# Side-chain swaps in a minibinder against a GNAT family acetyltransferase

The target is a GNAT family acetyltransferase from Robinsoniella, possibly a single domain of it: MIDKKDIVNLNFLKKEACTGSYQGMRYKIELVGKVLIVSIWAGPYCSDVTPDEKKQFKEFEASDQSLDQVVDWLNEEYKNQEETWKQVTY

The starting design is a 94-residue minibinder: SLMLKRKVEALKRRLDEVTSKESSPQEFKDLFAEAKEVGEAARREGAPKHVMDAFDDADNVAGVIAENGEPPDLLKKLAEAVGRFIRLAQYALQ

Computed backbone of the complex, before any changes:
Amino acid sequence: MIDKKDIVNLNFLKKEACTGSYQGMRYKIELVGKVLIVSIWAGPYCSDVTPDEKKQFKEFEASDQSLDQVVDWLNEEYKNQEETWKQVTY
Amino acid sequence: SLMLKRKVEALKRRLDEVTSKESSPQEFKDLFAEAKEVGEAARREGAPKHVMDAFDDADNVAGVIAENGEPPDLLKKLAEAVGRFIRLAQYALQ
């Protein structure tokens, strides 16, 4: 499972996006103004070289609680689309 | 560690050199080779996952460049990914 400790805090997100992966699902967390824009896509390529058309997006209002909600959503989407992520080859 | 801090600082200076002018594709490749040495050192020292994932992004872009050639937009993305790795590494080493 993706753990909150794998994610940077909101203060850091004001400066840099956070990226990562979990078992074929790649993700990016980005703060734009007061909105967290979260994207997921099937690997093996990172966000910078993956077209937006291959990504799924979700927005969260930025707050002290929103990173917990982001982690929950990432884990929910992993489970919901597990067959998609398991088919990623590296 | 002090050794890793120094490696990250040296990499930062190198990034600034490469991005302060119109650098050649070879200069971007040399930048990534230096970044790879720093990233491997950070992994050996157990850097946090988000730091290593930022390095893996740079490695991923470098792989695409190796497969598809060196267009200016990919070289710029490589430098940007190296920059994010550096900033995350510096934050973790505070």

Every structure and outcome here is a prediction, with no binding measurement behind it.

The site spans helix, strand and loop residues of the target, and the binder meets it with helices 3 and 4. On helix 3, Lys49, His50 and Asp53 lie against the target's Asp6, Val8 and Gly20, respectively. Further along, binder Asp57 reaches the target's Thr19 and Arg26, while binder Asn60 and Val64 meet a target loop running from Pro44 to Val49.

On helix 4, Lys77 and Arg84 engage the target's Asp48, and Arg87 pairs with the target's Glu16. The binder's Leu88 and Tyr91 both rest against target Phe12. Each round makes one swap in the incumbent, the best design so far, and is judged against it.

## Round 1: Position 60

Leucine in place of Asn60, on binder helix 3, is inferior by the score. Asparagine hydrogen-bonds to the backbone of the target's Pro44 and Cys46, whereas the leucine variant has no reliably modelled placement. Leucine is similar in size but lacks the amide, which suggests that filling this space is not enough.

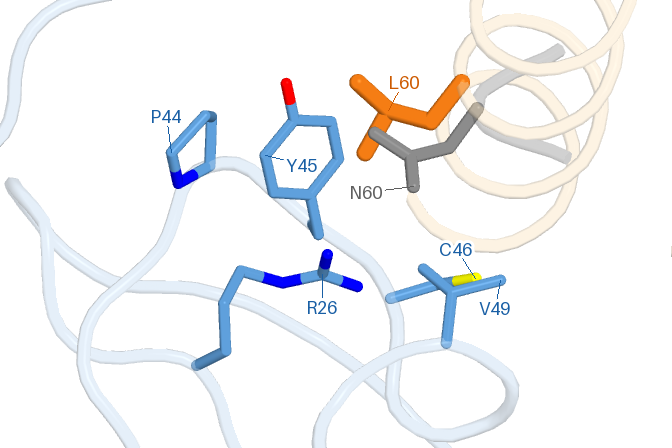
Leucine (orange, the new side chain) in place of Asn60 (gray, the old), with target Arg26, Pro44, Tyr45, Cys46 and Val49 in blue. In every panel, a dashed line is a polar contact in that particular model; the text counts only contacts that most of the models share.

## Round 2: Position 57

Threonine in place of Asp57, also on helix 3, is predicted to be strongly deleterious. Aspartate hydrogen-bonds to target Thr19, forms a salt bridge with target Arg26 and leans on target Cys46. The variant cannot be placed with confidence, plausibly because threonine offers the arginine no negative charge.

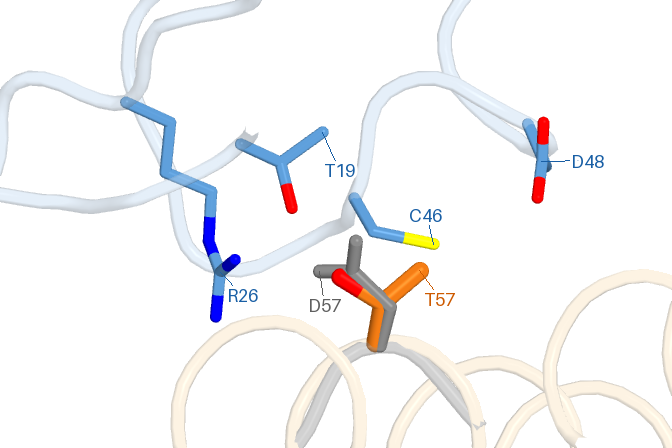
Threonine in place of Asp57, laid onto the incumbent's pose, with target Thr19, Arg26, Cys46 and Asp48.

## Round 3: Position 53

With asparagine in place of Asp53 on helix 3, the design is superior by the score and becomes the incumbent. Aspartate simply rests against target Gly20. Asparagine keeps that contact, also touches target Thr19 and hydrogen-bonds to its backbone. An amide can donate a hydrogen bond as well as accept one, so it may suit this strand better than a carboxylate does. Elsewhere, binder Leu88 gains contact with target Glu16, and binder Lys49 loses its hydrogen bond to the backbone of target Ser21.

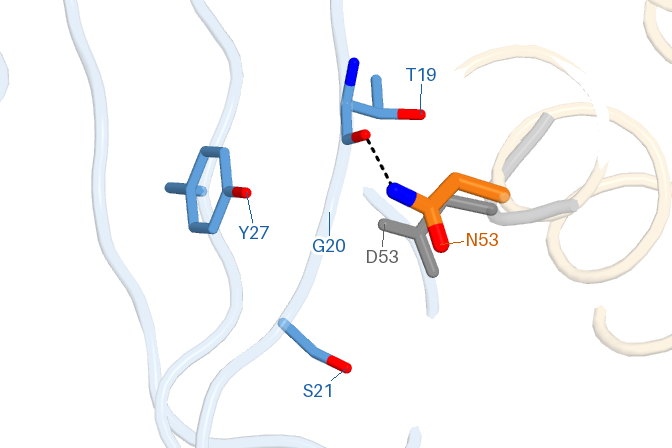
Asparagine in place of Asp53, with target Thr19, Gly20, Ser21 and Tyr27.

## Round 4: Position 28

Histidine in place of Phe28 is predicted to be neutral. The position lies on binder helix 2, where neither ring makes lasting contact with the target, which probably explains the indifference. The incumbent keeps phenylalanine.

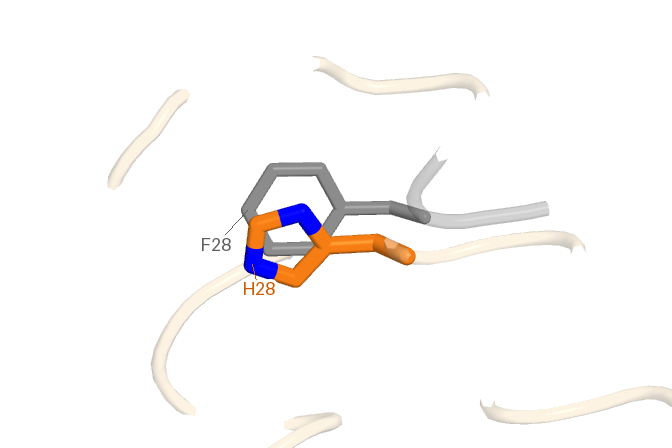
Histidine in place of Phe28, with no target residue near enough to draw.

## Round 5: Position 57

Phenylalanine in place of Asp57 is far inferior by the score. No dependable complex emerges, so there are no new contacts to read. A bulky, nonpolar ring cannot reproduce aspartate's bonds to the target's Thr19 and Arg26, and their loss is a likely cause.

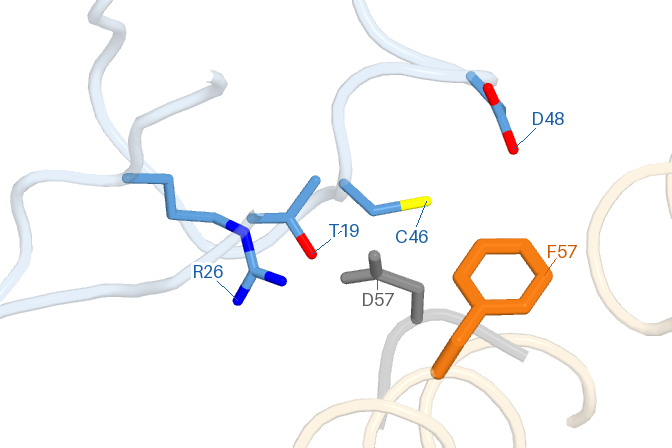
Phenylalanine in place of Asp57, laid onto the incumbent's pose, with target Thr19, Arg26, Cys46 and Asp48.

## Round 6: Position 17

Arginine in place of Glu17, on binder helix 1, leaves the score about level. The charge is reversed, but neither side chain holds a contact with the target. Binder Val61 now touches target Val49, to no evident advantage, and the swap is not kept.

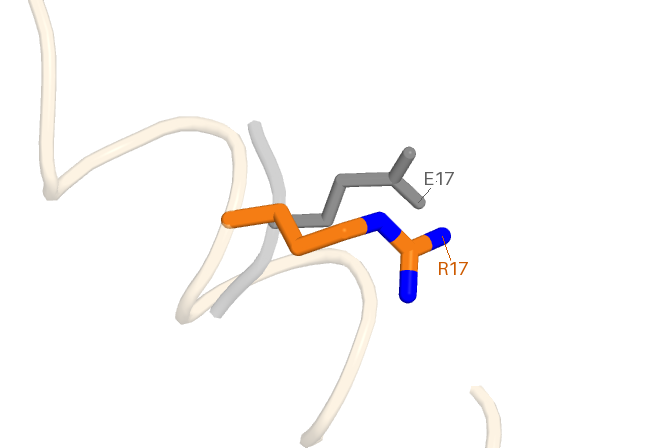
Arginine in place of Glu17, with no target residue close enough to show.

## Round 7: Position 91

The prediction for leucine in place of Tyr91, on helix 4, is neutral. Tyrosine lies against the target's Phe12, and leucine covers the same residue while also reaching target Lys15. An aliphatic side chain apparently serves about as well as an aromatic one here. Tyrosine stays.

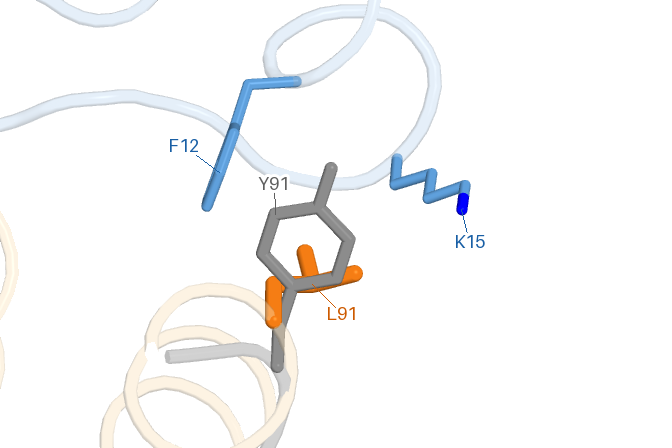
Leucine in place of Tyr91, with target Phe12 and Lys15.

## Round 8: Position 84

Methionine in place of Arg84, on helix 4, is predicted to be highly deleterious. In the current incumbent, this arginine is modelled hydrogen-bonding to target Thr19 and the backbone of target Ala17, different partners from those at the start. The methionine variant finds no convincing position on the target. It keeps a long, flexible side chain, so the missing charge and hydrogen-bond donors are the probable cost.

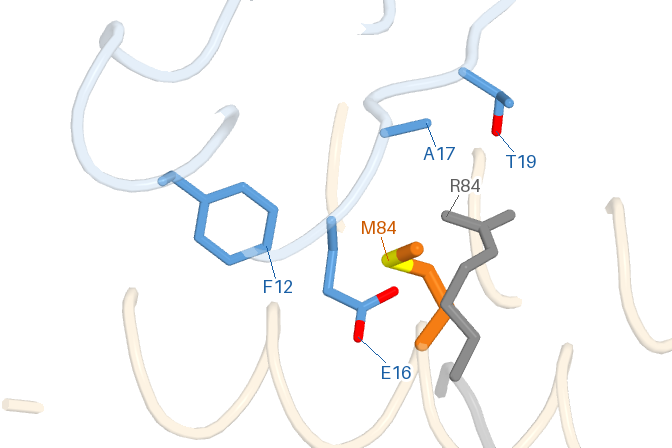
Methionine in place of Arg84, with target Phe12, Glu16, Ala17 and Thr19.

## Round 9: Position 60

By the score, valine in place of Asn60 is inferior. Valine still sits against the target's Tyr45 and Cys46, but the hydrogen bonds to the loop backbone disappear, and binder Leu88 parts from target Phe12. As with leucine, a nonpolar side chain seems a poor substitute for the amide.

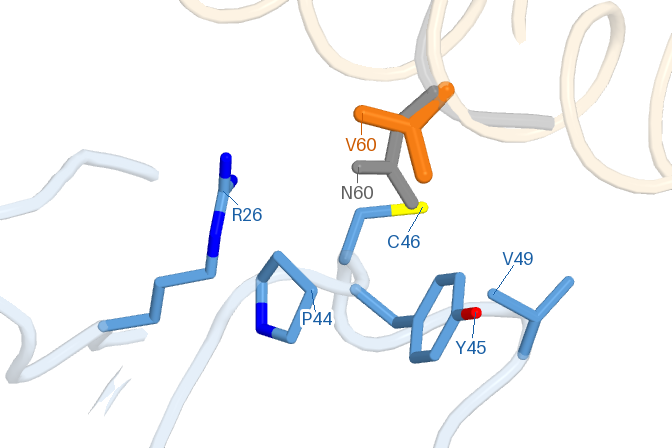
Valine in place of Asn60, with target Arg26, Pro44, Tyr45, Cys46 and Val49.

## Round 10: Position 60

Methionine in place of Asn60 is inferior by a wide margin of score. It spreads across the target's Arg26, Pro44, Tyr45 and Cys46, yet makes none of asparagine's hydrogen bonds. Broader contact does not appear to compensate for them, although the contacts leave unclear why methionine fares worse than leucine or valine.

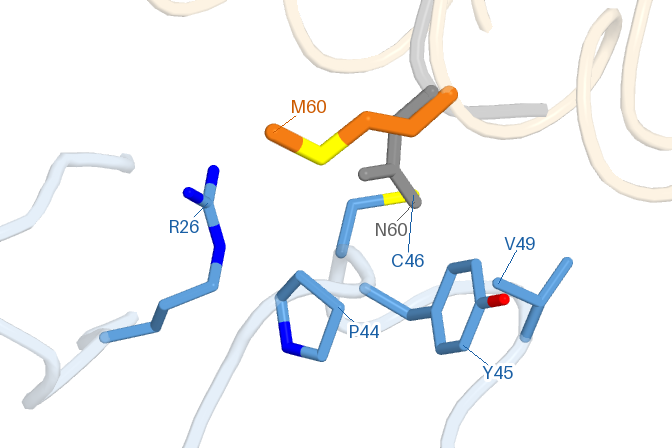
Methionine in place of Asn60, with target Arg26, Pro44, Tyr45, Cys46 and Val49.

## Round 11: Position 50

Tyrosine in place of His50, on helix 3, is predicted to be beneficial and is carried forward. In the incumbent, histidine touches the target's Val8 and Phe12, while tyrosine lies along the target's Asp6, Ile7 and Val8. Its larger ring may cover this partly hydrophobic stretch more fully. Shifts elsewhere could also matter: binder Tyr91 gains a hydrogen bond to target Asn9, and binder Leu88 leaves target Glu16.

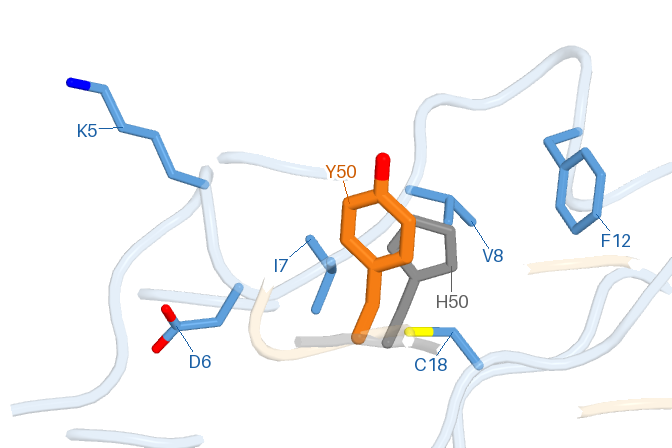
Tyrosine in place of His50, with target Lys5, Asp6, Ile7, Val8, Phe12 and Cys18.

## Round 12: Position 57

Alanine in place of Asp57 is predicted to be severely deleterious. The methyl group only grazes the target's Thr19 and Cys46, and aspartate's hydrogen bond and salt bridge are gone. Binder Asn53 also loses its bond to the backbone of target Thr19, though binder Lys77 gains contact with target Asp48. Since even a small replacement suffers, crowding alone is unlikely to explain this position's sensitivity.

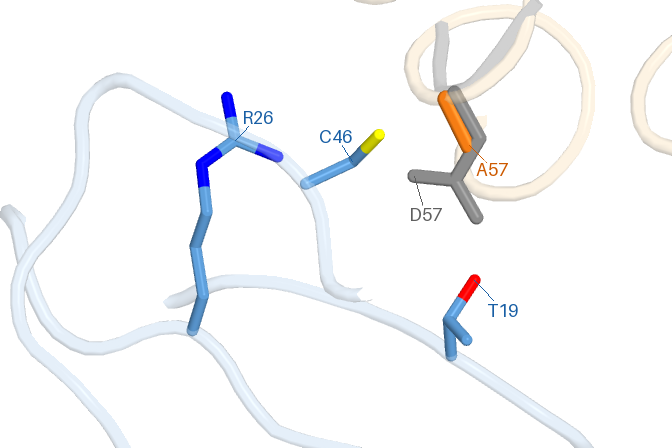
Alanine in place of Asp57, with target Thr19, Arg26 and Cys46.

## Round 13: Position 81

Serine in place of Ala81, on helix 4, is neutral by the score. Neither small residue engages the target consistently, so the added hydroxyl seems to find no partner there. The incumbent is unchanged.

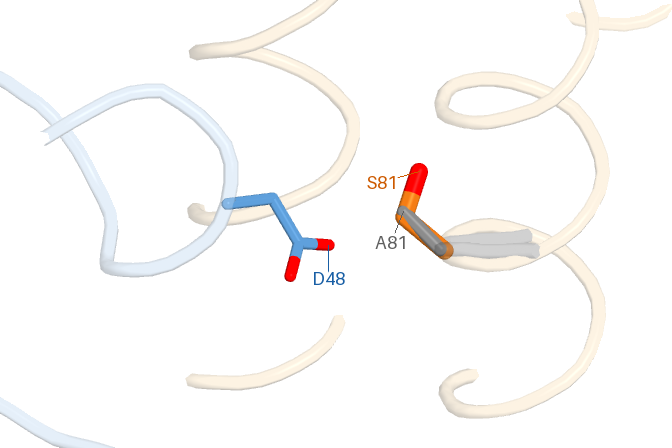
Serine in place of Ala81, with target Asp48.

## Round 14: Position 49

Histidine in place of Lys49, on helix 3, gives a design that is inferior by the score. Both residues touch the target's Asp6, and histidine even adds a hydrogen bond to it, so the contacts do not explain the decline. One possibility is that lysine's positive charge suits this acidic neighbor better than a mostly uncharged ring.

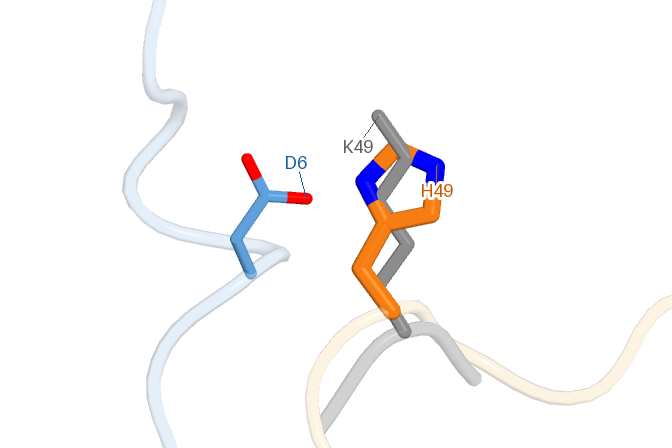
Histidine in place of Lys49, with target Asp6.

## Round 15: Position 57

With isoleucine in place of Asp57, the prediction is strongly deleterious. The binder's placement becomes uncertain, and the branched hydrocarbon has no polar group for the target's Thr19 or Arg26. Threonine, phenylalanine, alanine and isoleucine vary in size and shape but all lack the carboxylate, which points to that group as the requirement.

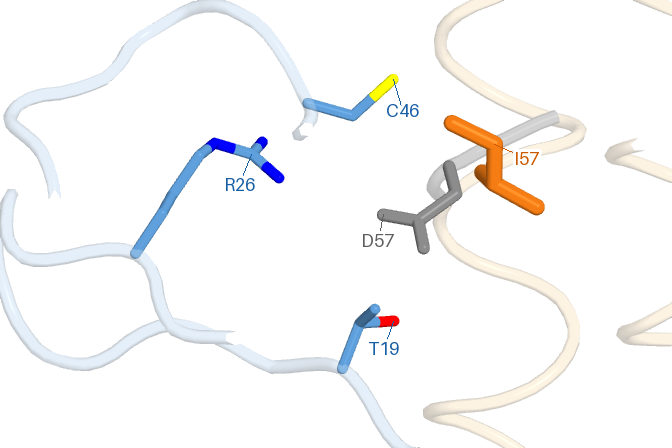
Isoleucine in place of Asp57, laid onto the incumbent's pose, with target Thr19, Arg26 and Cys46.

## Round 16: Position 88

Alanine in place of Leu88, on helix 4, is superior by the score, and this variant takes over as the incumbent. Like leucine, alanine touches target Phe12, so the changes in contact lie elsewhere. Binder Tyr50 trades target Asp6 for target Phe12, binder Lys49 forms a salt bridge with that aspartate, and binder Lys77 settles against target Asp48. The smaller side chain may give the surrounding interface room to fit more closely.

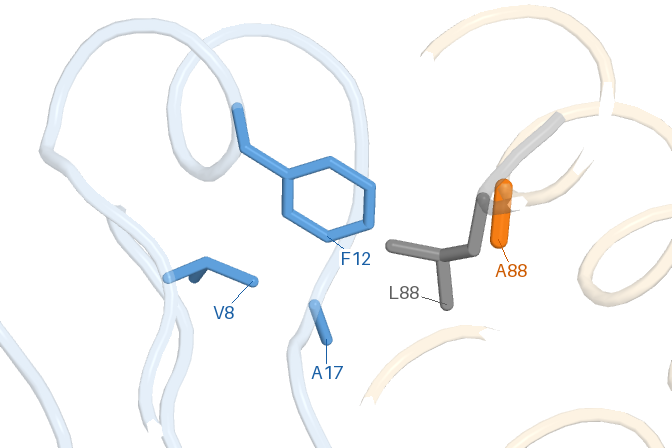
Alanine in place of Leu88, with target Val8, Phe12 and Ala17.

## Round 17: Position 50

Tryptophan in place of Tyr50 is predicted to be neutral. Either ring lies against the target's Val8 and Phe12. Tyrosine perhaps already covers the useful surface, leaving the larger indole little to add, and it remains in the incumbent.

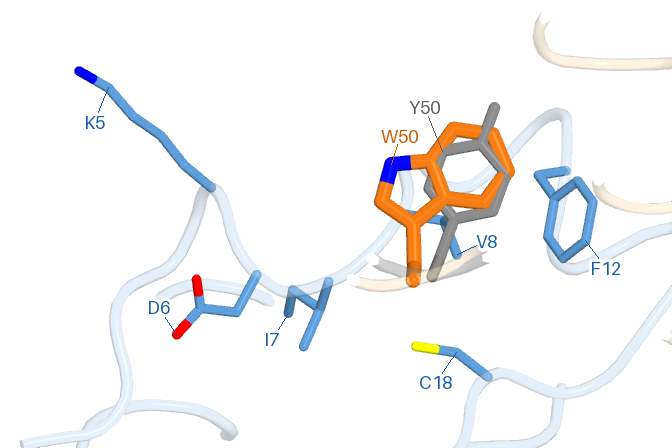
Tryptophan in place of Tyr50, with target Lys5, Asp6, Ile7, Val8, Phe12 and Cys18.

## Round 18: Position 81

Glutamine in place of Ala81 is predicted to be deleterious. Alanine now just brushes target Asp48, whereas glutamine hydrogen-bonds to it. However, binder Lys77 loses its hold on that aspartate, including a backbone hydrogen bond. Binder Arg84 also shifts from target Glu16 to the backbone of target Ala17, as binder Arg87 moves against the glutamate. The new bond seems to displace a more useful arrangement.

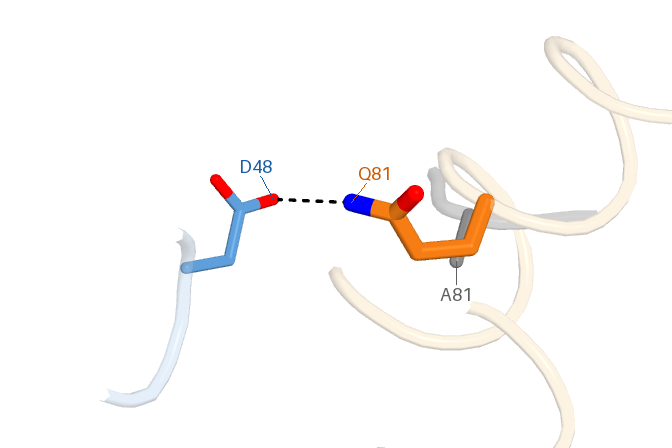
Glutamine in place of Ala81, with target Asp48.

## Round 19: Position 54

Tyrosine in place of Ala54, on helix 3, is far inferior by the score. Alanine scarcely reaches target Thr19, while tyrosine presses on the target's Phe12 and Ala17 and hydrogen-bonds to the latter's backbone. Meanwhile, binder Tyr50 and Ala88 both lose target Phe12, and binder Lys49 loses its salt bridge to target Asp6. The large ring probably acts as a wedge, and alanine stays.

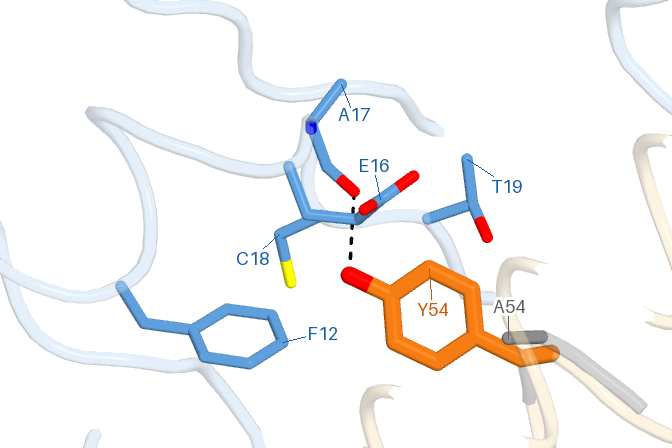
Tyrosine in place of Ala54, with target Phe12, Glu16, Ala17, Cys18 and Thr19.

## What this target wants from a binder

The best design of the series carries Tyr50, Asn53 and Ala88: SLMLKRKVEALKRRLDEVTSKESSPQEFKDLFAEAKEVGEAARREGAPKYVMNAFDDADNVAGVIAENGEPPDLLKKLAEAVGRFIRAAQYALQ

It is far superior to the start by the score, and its interface is predicted with confidence.

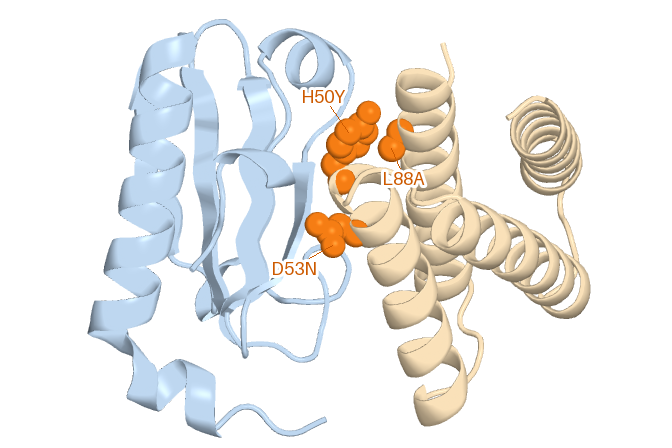
The whole final complex, with the target pale blue, the binder pale orange and the side chains that differ from the start as orange spheres.

The predictions favor a polar center on binder helix 3. Asp57 supplies a carboxylate for the target's Thr19 and Arg26, while Asn53 and Asn60 offer amides to the target's backbone. Every replacement tried at positions 57 and 60 scores worse.

Around this center, the predictions favor basic side chains facing the target's acids. Binder Lys49 pairs with target Asp6, and binder Arg84, whose partners vary between models, ends up paired with target Asp48. Binder Lys77 and Arg87 meet the target's Asp48 and Glu16, and binder Val64 meets target Tyr45, but no swap tests these positions.

At the hydrophobic patch formed by the target's Val8 and Phe12, the favored binder residues are tyrosine or tryptophan at 50, a small alanine at 88, and tyrosine or leucine at 91. The predictions argue against removing the central polar groups, giving up the charge at 49 or 84, or putting large side chains at 54 or 81, where new contacts come at the expense of existing ones.